The target, a tRNA_anti-like protein from an unclassified Flavihumibacter (possibly a single domain of it): MAIAIGAGYILYEYRKLPADLTERKADFSMSAKKLAEEFHLNEALAEQNYTGKILEVSGPVKEINSEEYLMILGDSSYPVMISCALKPGGEKLILNEGTKANVVIRGVCTGYLLDVQLNNGVIINKN

The starting design, a 69-residue minibinder: MKELIEAIFKAIKDLIRREMREDIEKYLKENPEEGEDEEEVVIKIWEEYREKYRPLQFLYRPYKQLEQQ

The two are predicted to dock like this:
Amino acid sequence: MAIAIGAGYILYEYRKLPADLTERKADFSMSAKKLAEEFHLNEALAEQNYTGKILEVSGPVKEINSEEYLMILGDSSYPVMISCALKPGGEKLILNEGTKANVVIRGVCTGYLLDVQLNNGVIINKN
Amino acid sequence: MKELIEAIFKAIKDLIRREMREDIEKYLKENPEEGEDEEEVVIKIWEEYREKYRPLQFLYRPYKQLEQQ
Repeated sequence: MAIAIGAGYILYEYRKLPADLTERKADFSMSAKKLAEEFHLNEALAEQNYTGKILEVSGPVKEINSEEYLMILGDSSYPVMISCALKPGGEKLILNEGTKANVVIRGVCTGYLLDVQLNNGVIINKN
Repeated sequence: MKELIEAIFKAIKDLIRREMREDIEKYLKENPEEGEDEEEVVIKIWEEYREKYRPLQFLYRPYKQLEQQ
């Protein structure tokens, strides 16, 4: 009961989130690996520093899931990565299979579960 | 409601991390001669858990963003 109510509340409120970070100024800029390392080594401090902030994160693309509008950045030699939910809007063409591109994304850091979580992501640059 | 949801996610996070650690230890016991070092095993199993718990991460992101409003 409580879990279903909590999930419903979360999903209802998610639809009301502010939309576009394309014109927002980032609070911090860093590599995906540095961000992952900070959360992995000291989760409490990293959450204090970064949760709720707009981050520009650069790094290699590990995975793209167009069905879920999800991009995972990170160095394949490190267990923790950056999981970024992209703003829905037809980002499928930039998700070419087999590309080992470095990208810069801008998103709101929302926390750390298994990977560092970003939301409302927009792609700023693709190398 | 907010404090309850946070406690639930914290408990779930701790449980998943414990389960993952146990699976890493089990893999290392069962495959002592595979030539993989512990770091490679950690990366491999971390990837498995990322996929296993992807729906949970889907809920976690919007919940945490609500805290910034």

The site centred on target residues T110 to N119, a stretch of strand and loop that offered the hydrophobic L113 and L114, the polar D115, Q117 and N119, and accessible backbone. Around it lay the target's S77 to V80 loop and its acidic E43, E47 and E63.

From the binder's first helix, K13 and R17 formed salt bridges with target E43. The second helix supplied the rest of the interface: V42, I43 and W46 gathered around target P79, R50 and R54 paired with acidic side chains, and Q57, Y60, R61, K64 and Q65 ran along the central stretch.

All structures and outcomes here were computed, and no affinity was measured. Each design was made from, and compared with, the best one so far, called the parent.

I43V, in the binder's second helix, was expected to leave affinity for the target about where it was. Isoleucine had rested against target S77, Y78 and P79, and valine reached the same residues. Both are branched hydrophobic side chains, and the extra carbon of isoleucine apparently added little against this loop. The swap was not kept.

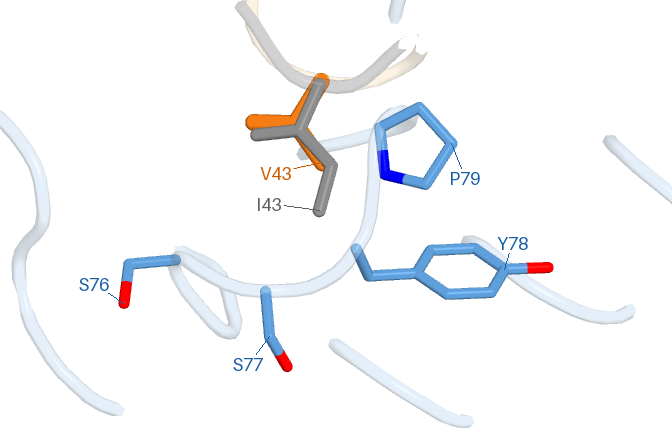
Binder swap I43V beside target S77, Y78 and P79, with the old side chain in gray, the new one in orange and target residues in blue. Throughout, dashed lines are the polar contacts of just the one model drawn; only those that persist from model to model count as bonds in the text.

With K64R swapped in, the binder was predicted to bind much like the parent. Lysine, late in the second helix, had leaned on target T110, whereas arginine kept the positive charge but found no lasting partner. That contact seemed to count for little in this setting, and the starting design remained the parent.

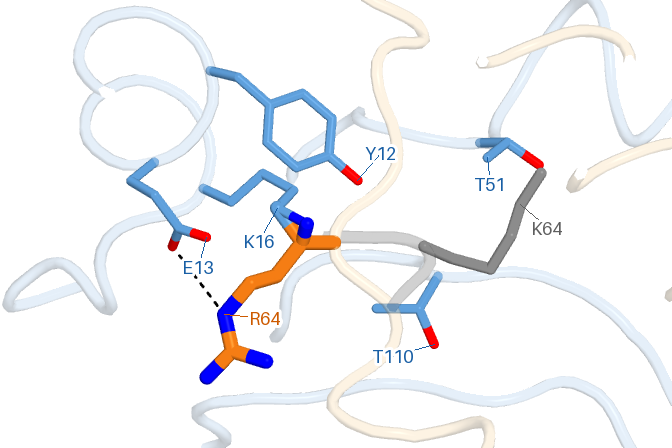
Binder swap K64R, shown with target E13, K16, T51 and T110.

R54P with R61I on this target: a probable impairment, and a large one. In the parent, R54 had formed a salt bridge with target E63, while R61 had hydrogen-bonded to target S83 and Q117. The new design could not be placed reliably on the target. Neither replacement can make those polar interactions, and proline may also have distorted the second helix, but the blame could not be divided between the swaps. Both were dropped.

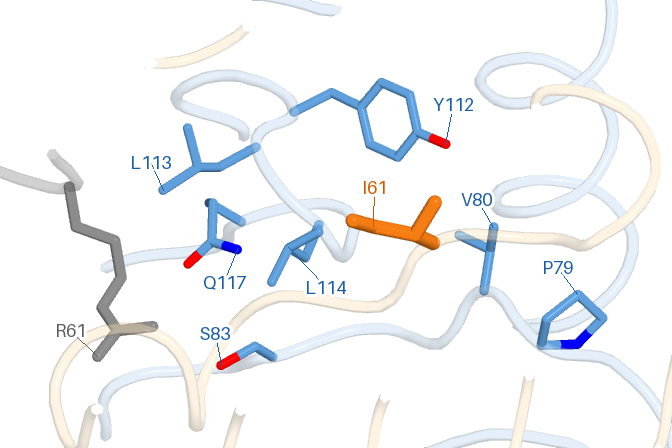
Binder swap R61I, laid onto the parent's pose, with target residues including S83, L113 and Q117.

In a word, the prediction for L59I with Q69M was neutral. Binder position 59 had no persistent target contact as either leucine or isoleucine. At the binder's tip, Q69 had only grazed target K16, and methionine settled against target L17. Binder Q65 also picked up target Y14 and T110. These additions near the end of the chain brought no clear benefit, and the parent stood.

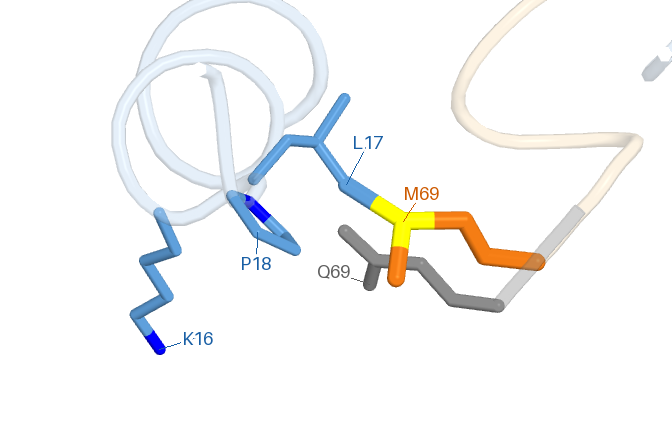
Binder swap Q69M near target K16, L17 and P18.

R54N and L56W together were expected to lower affinity for the target. Asparagine gave up the charge that had paired R54 with target E63, and tryptophan put a much larger ring where L56 had met target L113. Lost attraction or crowding could each account for the result, but no dependable model of the complex emerged to tell them apart. Neither swap was carried forward.

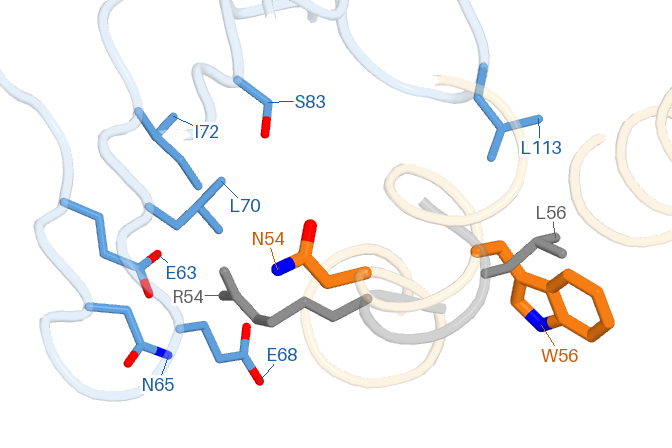
Binder swaps R54N and L56W, laid onto the parent's pose, with target residues including E63, I72 and L113.

Swapping in P62A gave a far stronger binder in the prediction. Neither proline nor alanine held a steady contact with the target, so the effect was probably indirect. Proline lacks the backbone NH that a helix needs for its hydrogen bonding, and alanine may have let this part of the second helix take a more regular shape.

The neighbours did rearrange. Binder Q57 gained contact with target L114 and a hydrogen bond to D115, while binder R61 left target S83 and A85 for a salt bridge with target E68. Binder W46 lost its hydrogen bond to the backbone of target P79. This design became the parent.

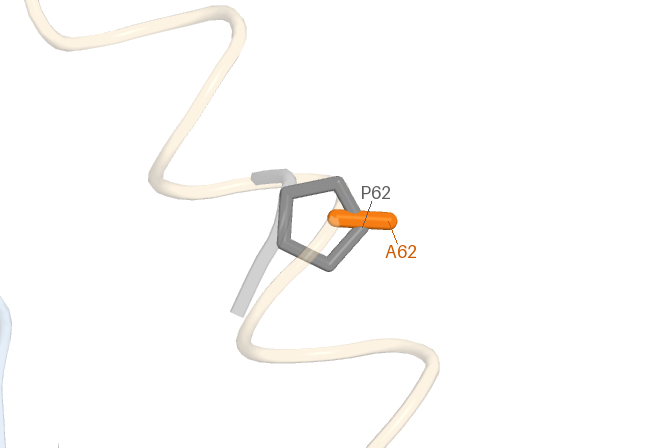
Binder swap P62A, with the old binder laid onto the new pose and no target residue near enough to draw.

R61N with K64R: a probable improvement. R61 had reached to target E68 and L70, with its backbone bonded to N119. The shorter asparagine hydrogen-bonded to target T110, Q117 and N119 and to the backbone of L118. An amide both donates and accepts hydrogen bonds, which plausibly suited these polar strands. R64 kept lysine's contact with target T110 and added a bond to its backbone.

Elsewhere, binder I16 met target L114 and binder L59 met target A7 and I10, while binder K13 came away from target L113. The earlier neutral result for K64R pointed toward N61, but that test preceded P62A and R61N was never tried alone. Both swaps passed into the new parent.

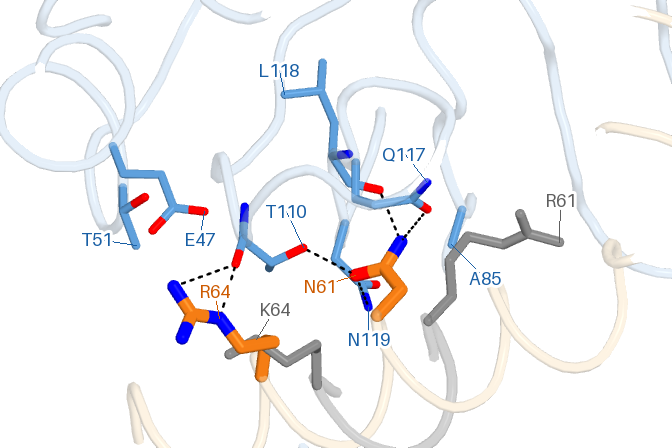
Binder swaps R61N and K64R, shown with target T110, Q117, L118 and N119.

The short verdict on Y60K was worse, by a wide predicted margin. The tyrosine, in the second helix, had lain across target G111, Y112, L113 and Q117, whereas lysine only brushed T110, Y112 and L113. The hydrogen bonds from binder K13 to the target Y112 backbone and from binder Q57 to target D115 also disappeared. A flexible, charged chain was probably a poor substitute for a flat ring over the surface left open by a glycine. The parent kept Y60.

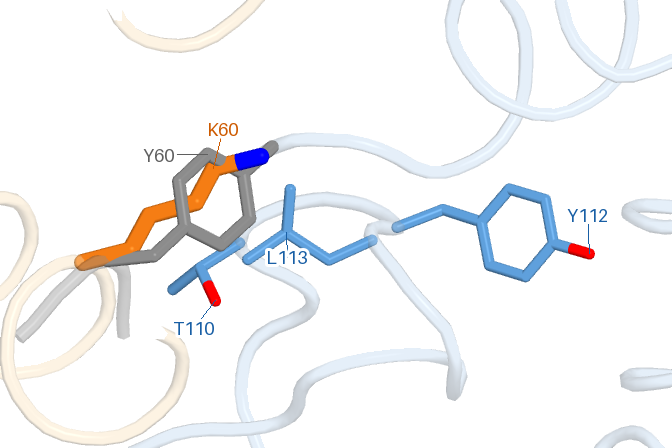
Binder swap Y60K near target T110, Y112 and L113, with the old binder laid onto the new pose.

Q57K, a helical turn earlier, was expected to lower affinity sharply. Glutamine had hydrogen-bonded to the backbone of target L114 and D115 and to the side chains of D115 and Q117. Lysine made a salt bridge with D115 and still reached Q117, but its backbone bonding moved to target L113. Binder W46 gained contacts, while binder R17 lost its hold on target Y112 and L113 and binder V42 left target P79. The new charge pair apparently could not replace the amide's fit to this loop, and the swap was discarded.

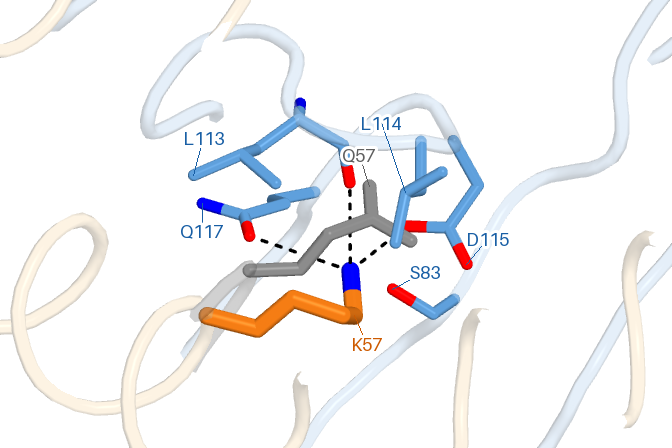
Binder swap Q57K among target L113, L114, D115 and Q117.

With Y60I and N61Q swapped in, the binder ended up far weaker in the prediction, with no trustworthy placement on the target. Isoleucine removed the ring that had covered target G111 to L113. Glutamine lengthened the amide side chain that had bonded to target T110, Q117 and N119. Either could have spoiled the fit, and this design alone could not say which. The parent was unchanged.

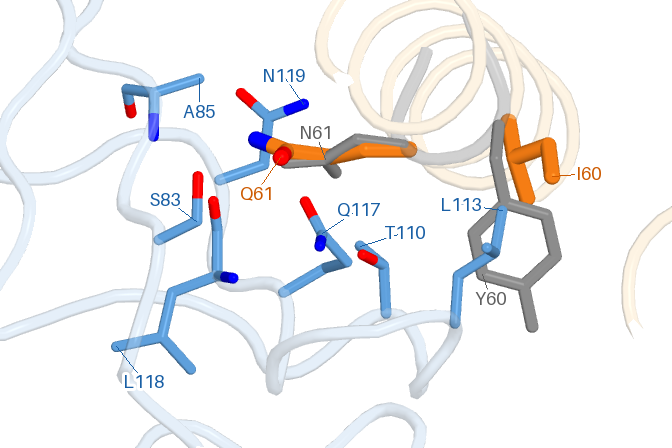
Binder swaps Y60I and N61Q, laid onto the parent's pose, with target T110, L113, Q117 and N119.

Y60I by itself: a probable and severe impairment. Again the binder found no reliable position. Losing the tyrosine was therefore enough to do great harm with N61 intact, which left the effect of N61Q unknown. Hydrophobicity alone did not seem to satisfy the target surface at G111, Y112, L113 and Q117, perhaps because a short, branched side chain cannot span it. The swap was set aside.

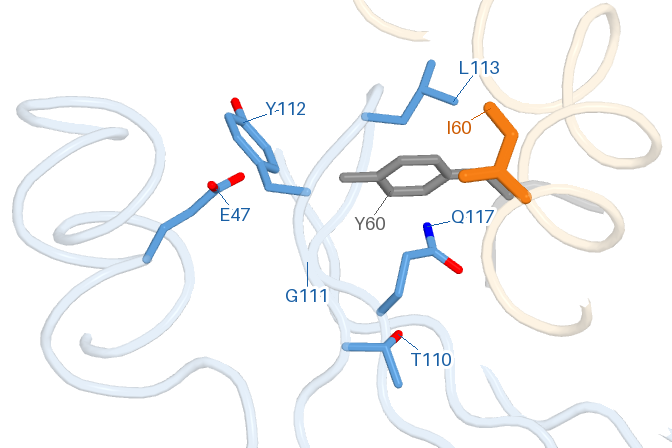
Binder swap Y60I, laid onto the parent's pose, with target G111, Y112, L113 and Q117.

Summed up in a word, the prediction for Q65F was better. Near the end of the second helix, glutamine had touched target Y14, L17 and N119. Phenylalanine retained those neighbours and also reached target V108, T110 and N120. The ring probably filled this partly hydrophobic patch more completely, without the cost of taking a polar amide out of water. This design became the parent, adding Q65F to R61N, P62A and K64R.

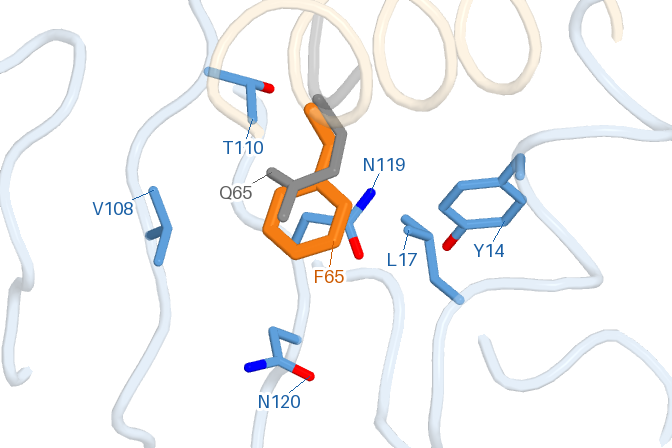
Binder swap Q65F among target Y14, L17, V108, T110, N119 and N120.

Q68L was expected to reduce affinity greatly. At the end of the second helix, glutamine had hydrogen-bonded to the backbone of target C109 and rested on T110. Leucine's side chain cannot make that bond, and it turned up against target S77, Y78 and P79, with the binder in a different pose. The glutamine may have helped fix the helix along the target strand, and it stayed in the parent.

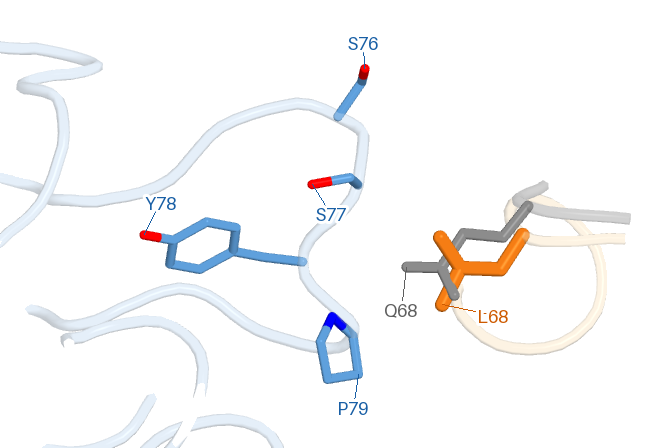
Binder swap Q68L near target S77, Y78 and P79, with the old binder laid onto the new pose.

Swapping in Y60F left a binder predicted to be far weaker. Only a hydroxyl was removed, yet a ring that had covered target G111, Y112, L113 and Q117 now hardly reached L113. Binder Q57 lost its hydrogen bond to target D115, and binder I43 lost contact with target Y78. No hydrogen bond had been seen for the hydroxyl, so the contacts did not fully explain its importance. Together with the lysine and isoleucine results, this suggested a need for tyrosine's particular shape and polarity. The swap was rejected.

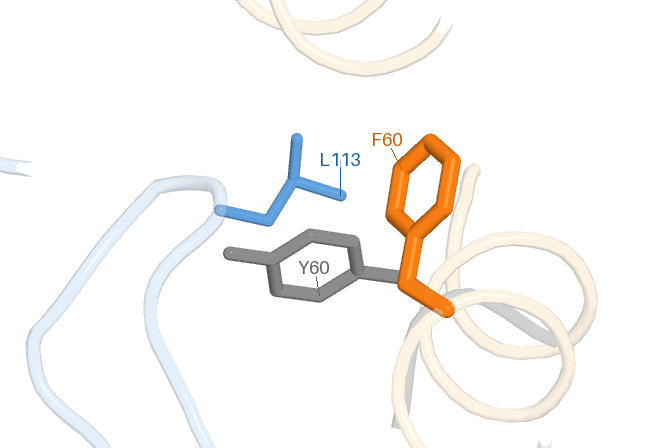
Binder swap Y60F beside target L113, with the old binder laid onto the new pose.

E47K with Q68D in the binder: a probable large impairment. Binder E47 had only skimmed target K62, and lysine there could have brought like charges together. Aspartate at position 68 is shorter than glutamine and lacks its hydrogen-bond donor, so it may have failed to bond with the backbone of target C109, as leucine had. The complex was too uncertain to check either idea, and neither swap was isolated or kept.

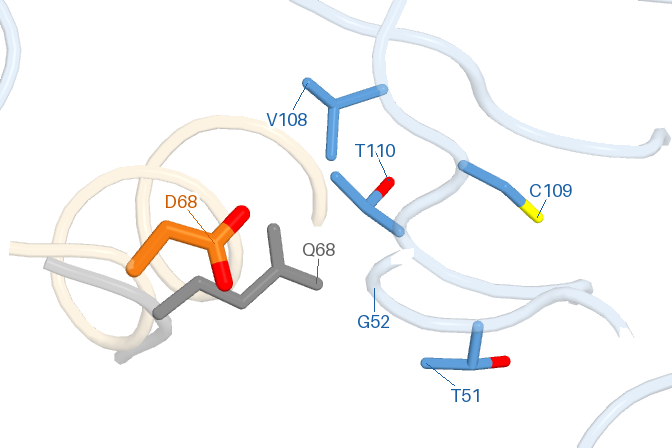
Binder swap Q68D, laid onto the parent's pose, with target G52, V108, C109 and T110.

For R17F with A62W, the predicted verdict was worse, and greatly so. In the first helix, R17 had formed a salt bridge with target E43, lain against Y112 and bonded to the backbone of L113. Phenylalanine could supply neither polar interaction. Binder A62 by now sat against target Y14, where tryptophan may have been too bulky. With no credible pose and both swaps made at once, the cause stayed open, and the parent was retained.

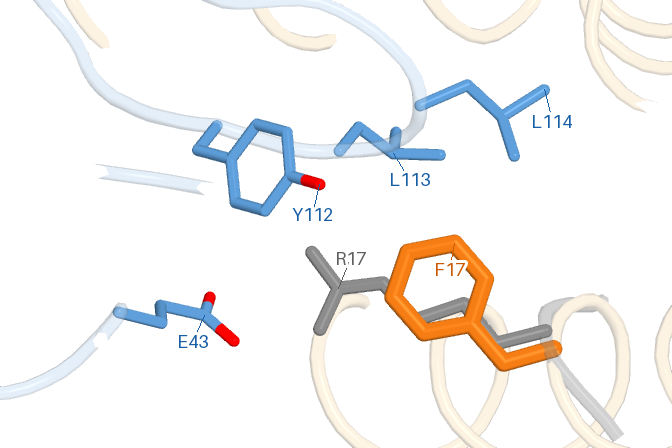
Binder swap R17F, laid onto the parent's pose, with target E43, Y112, L113 and L114.

W46Q, in the second helix, was expected to leave affinity essentially intact. Tryptophan had contacted target H40, P79 and V80 and hydrogen-bonded to the backbone of L114. Glutamine let go of H40 and V80 but preserved the P79 contact and the backbone bond. Both side chains carry an NH donor, which may have mattered more here than the large ring. The parent kept its tryptophan.

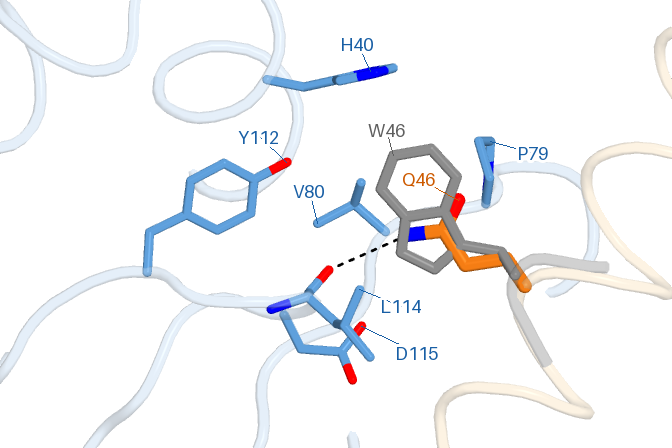
Binder swap W46Q, shown with target H40, P79, V80 and L114.

The best design overall carried R61N, P62A, K64R and Q65F. Its interface was modelled with confidence, and it was predicted to bind far better than the starting design.

Its sequence: MKELIEAIFKAIKDLIRREMREDIEKYLKENPEEGEDEEEVVIKIWEEYREKYRPLQFLYNAYRFLEQQ

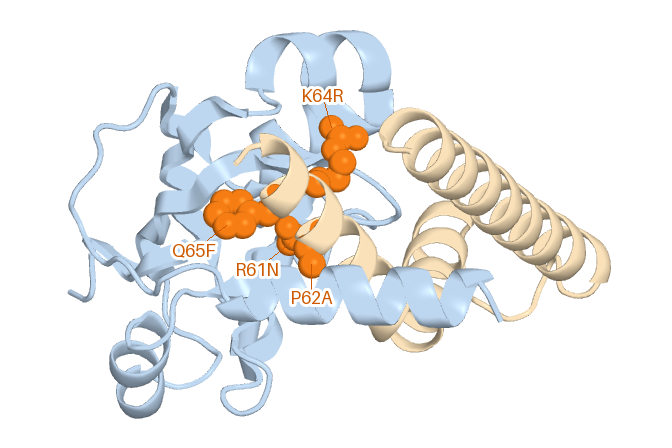
The whole final complex, with the target in pale blue, the binder in pale orange and the side chains that differ from the start as orange spheres.

For this target, the predictions favored a helix laid along target C109 to N119, with polar side chains bonding to the backbone there. On the binder, that meant glutamine at 57 for the target's L114 and D115, tyrosine at 60 over target G111 to L113, and glutamine at 68 for target C109. They also favored a small, helix-forming alanine at 62, phenylalanine at 65 against target Y14, L17 and V108, and asparagine at 61 together with arginine at 64. Binder K13, R17, R50 and R54 matched the target's acidic E43, D115 and E63, although none was tested alone.

The predictions tolerated valine at binder position 43, glutamine at 46, and the paired swaps at 59 and 69. They disfavored proline at 62, lysine at 57, leucine at 68 and every replacement tried for Y60, even phenylalanine. Designs that removed R17 or R54 alongside another swap also fared poorly, so those salt bridges looked safer to keep.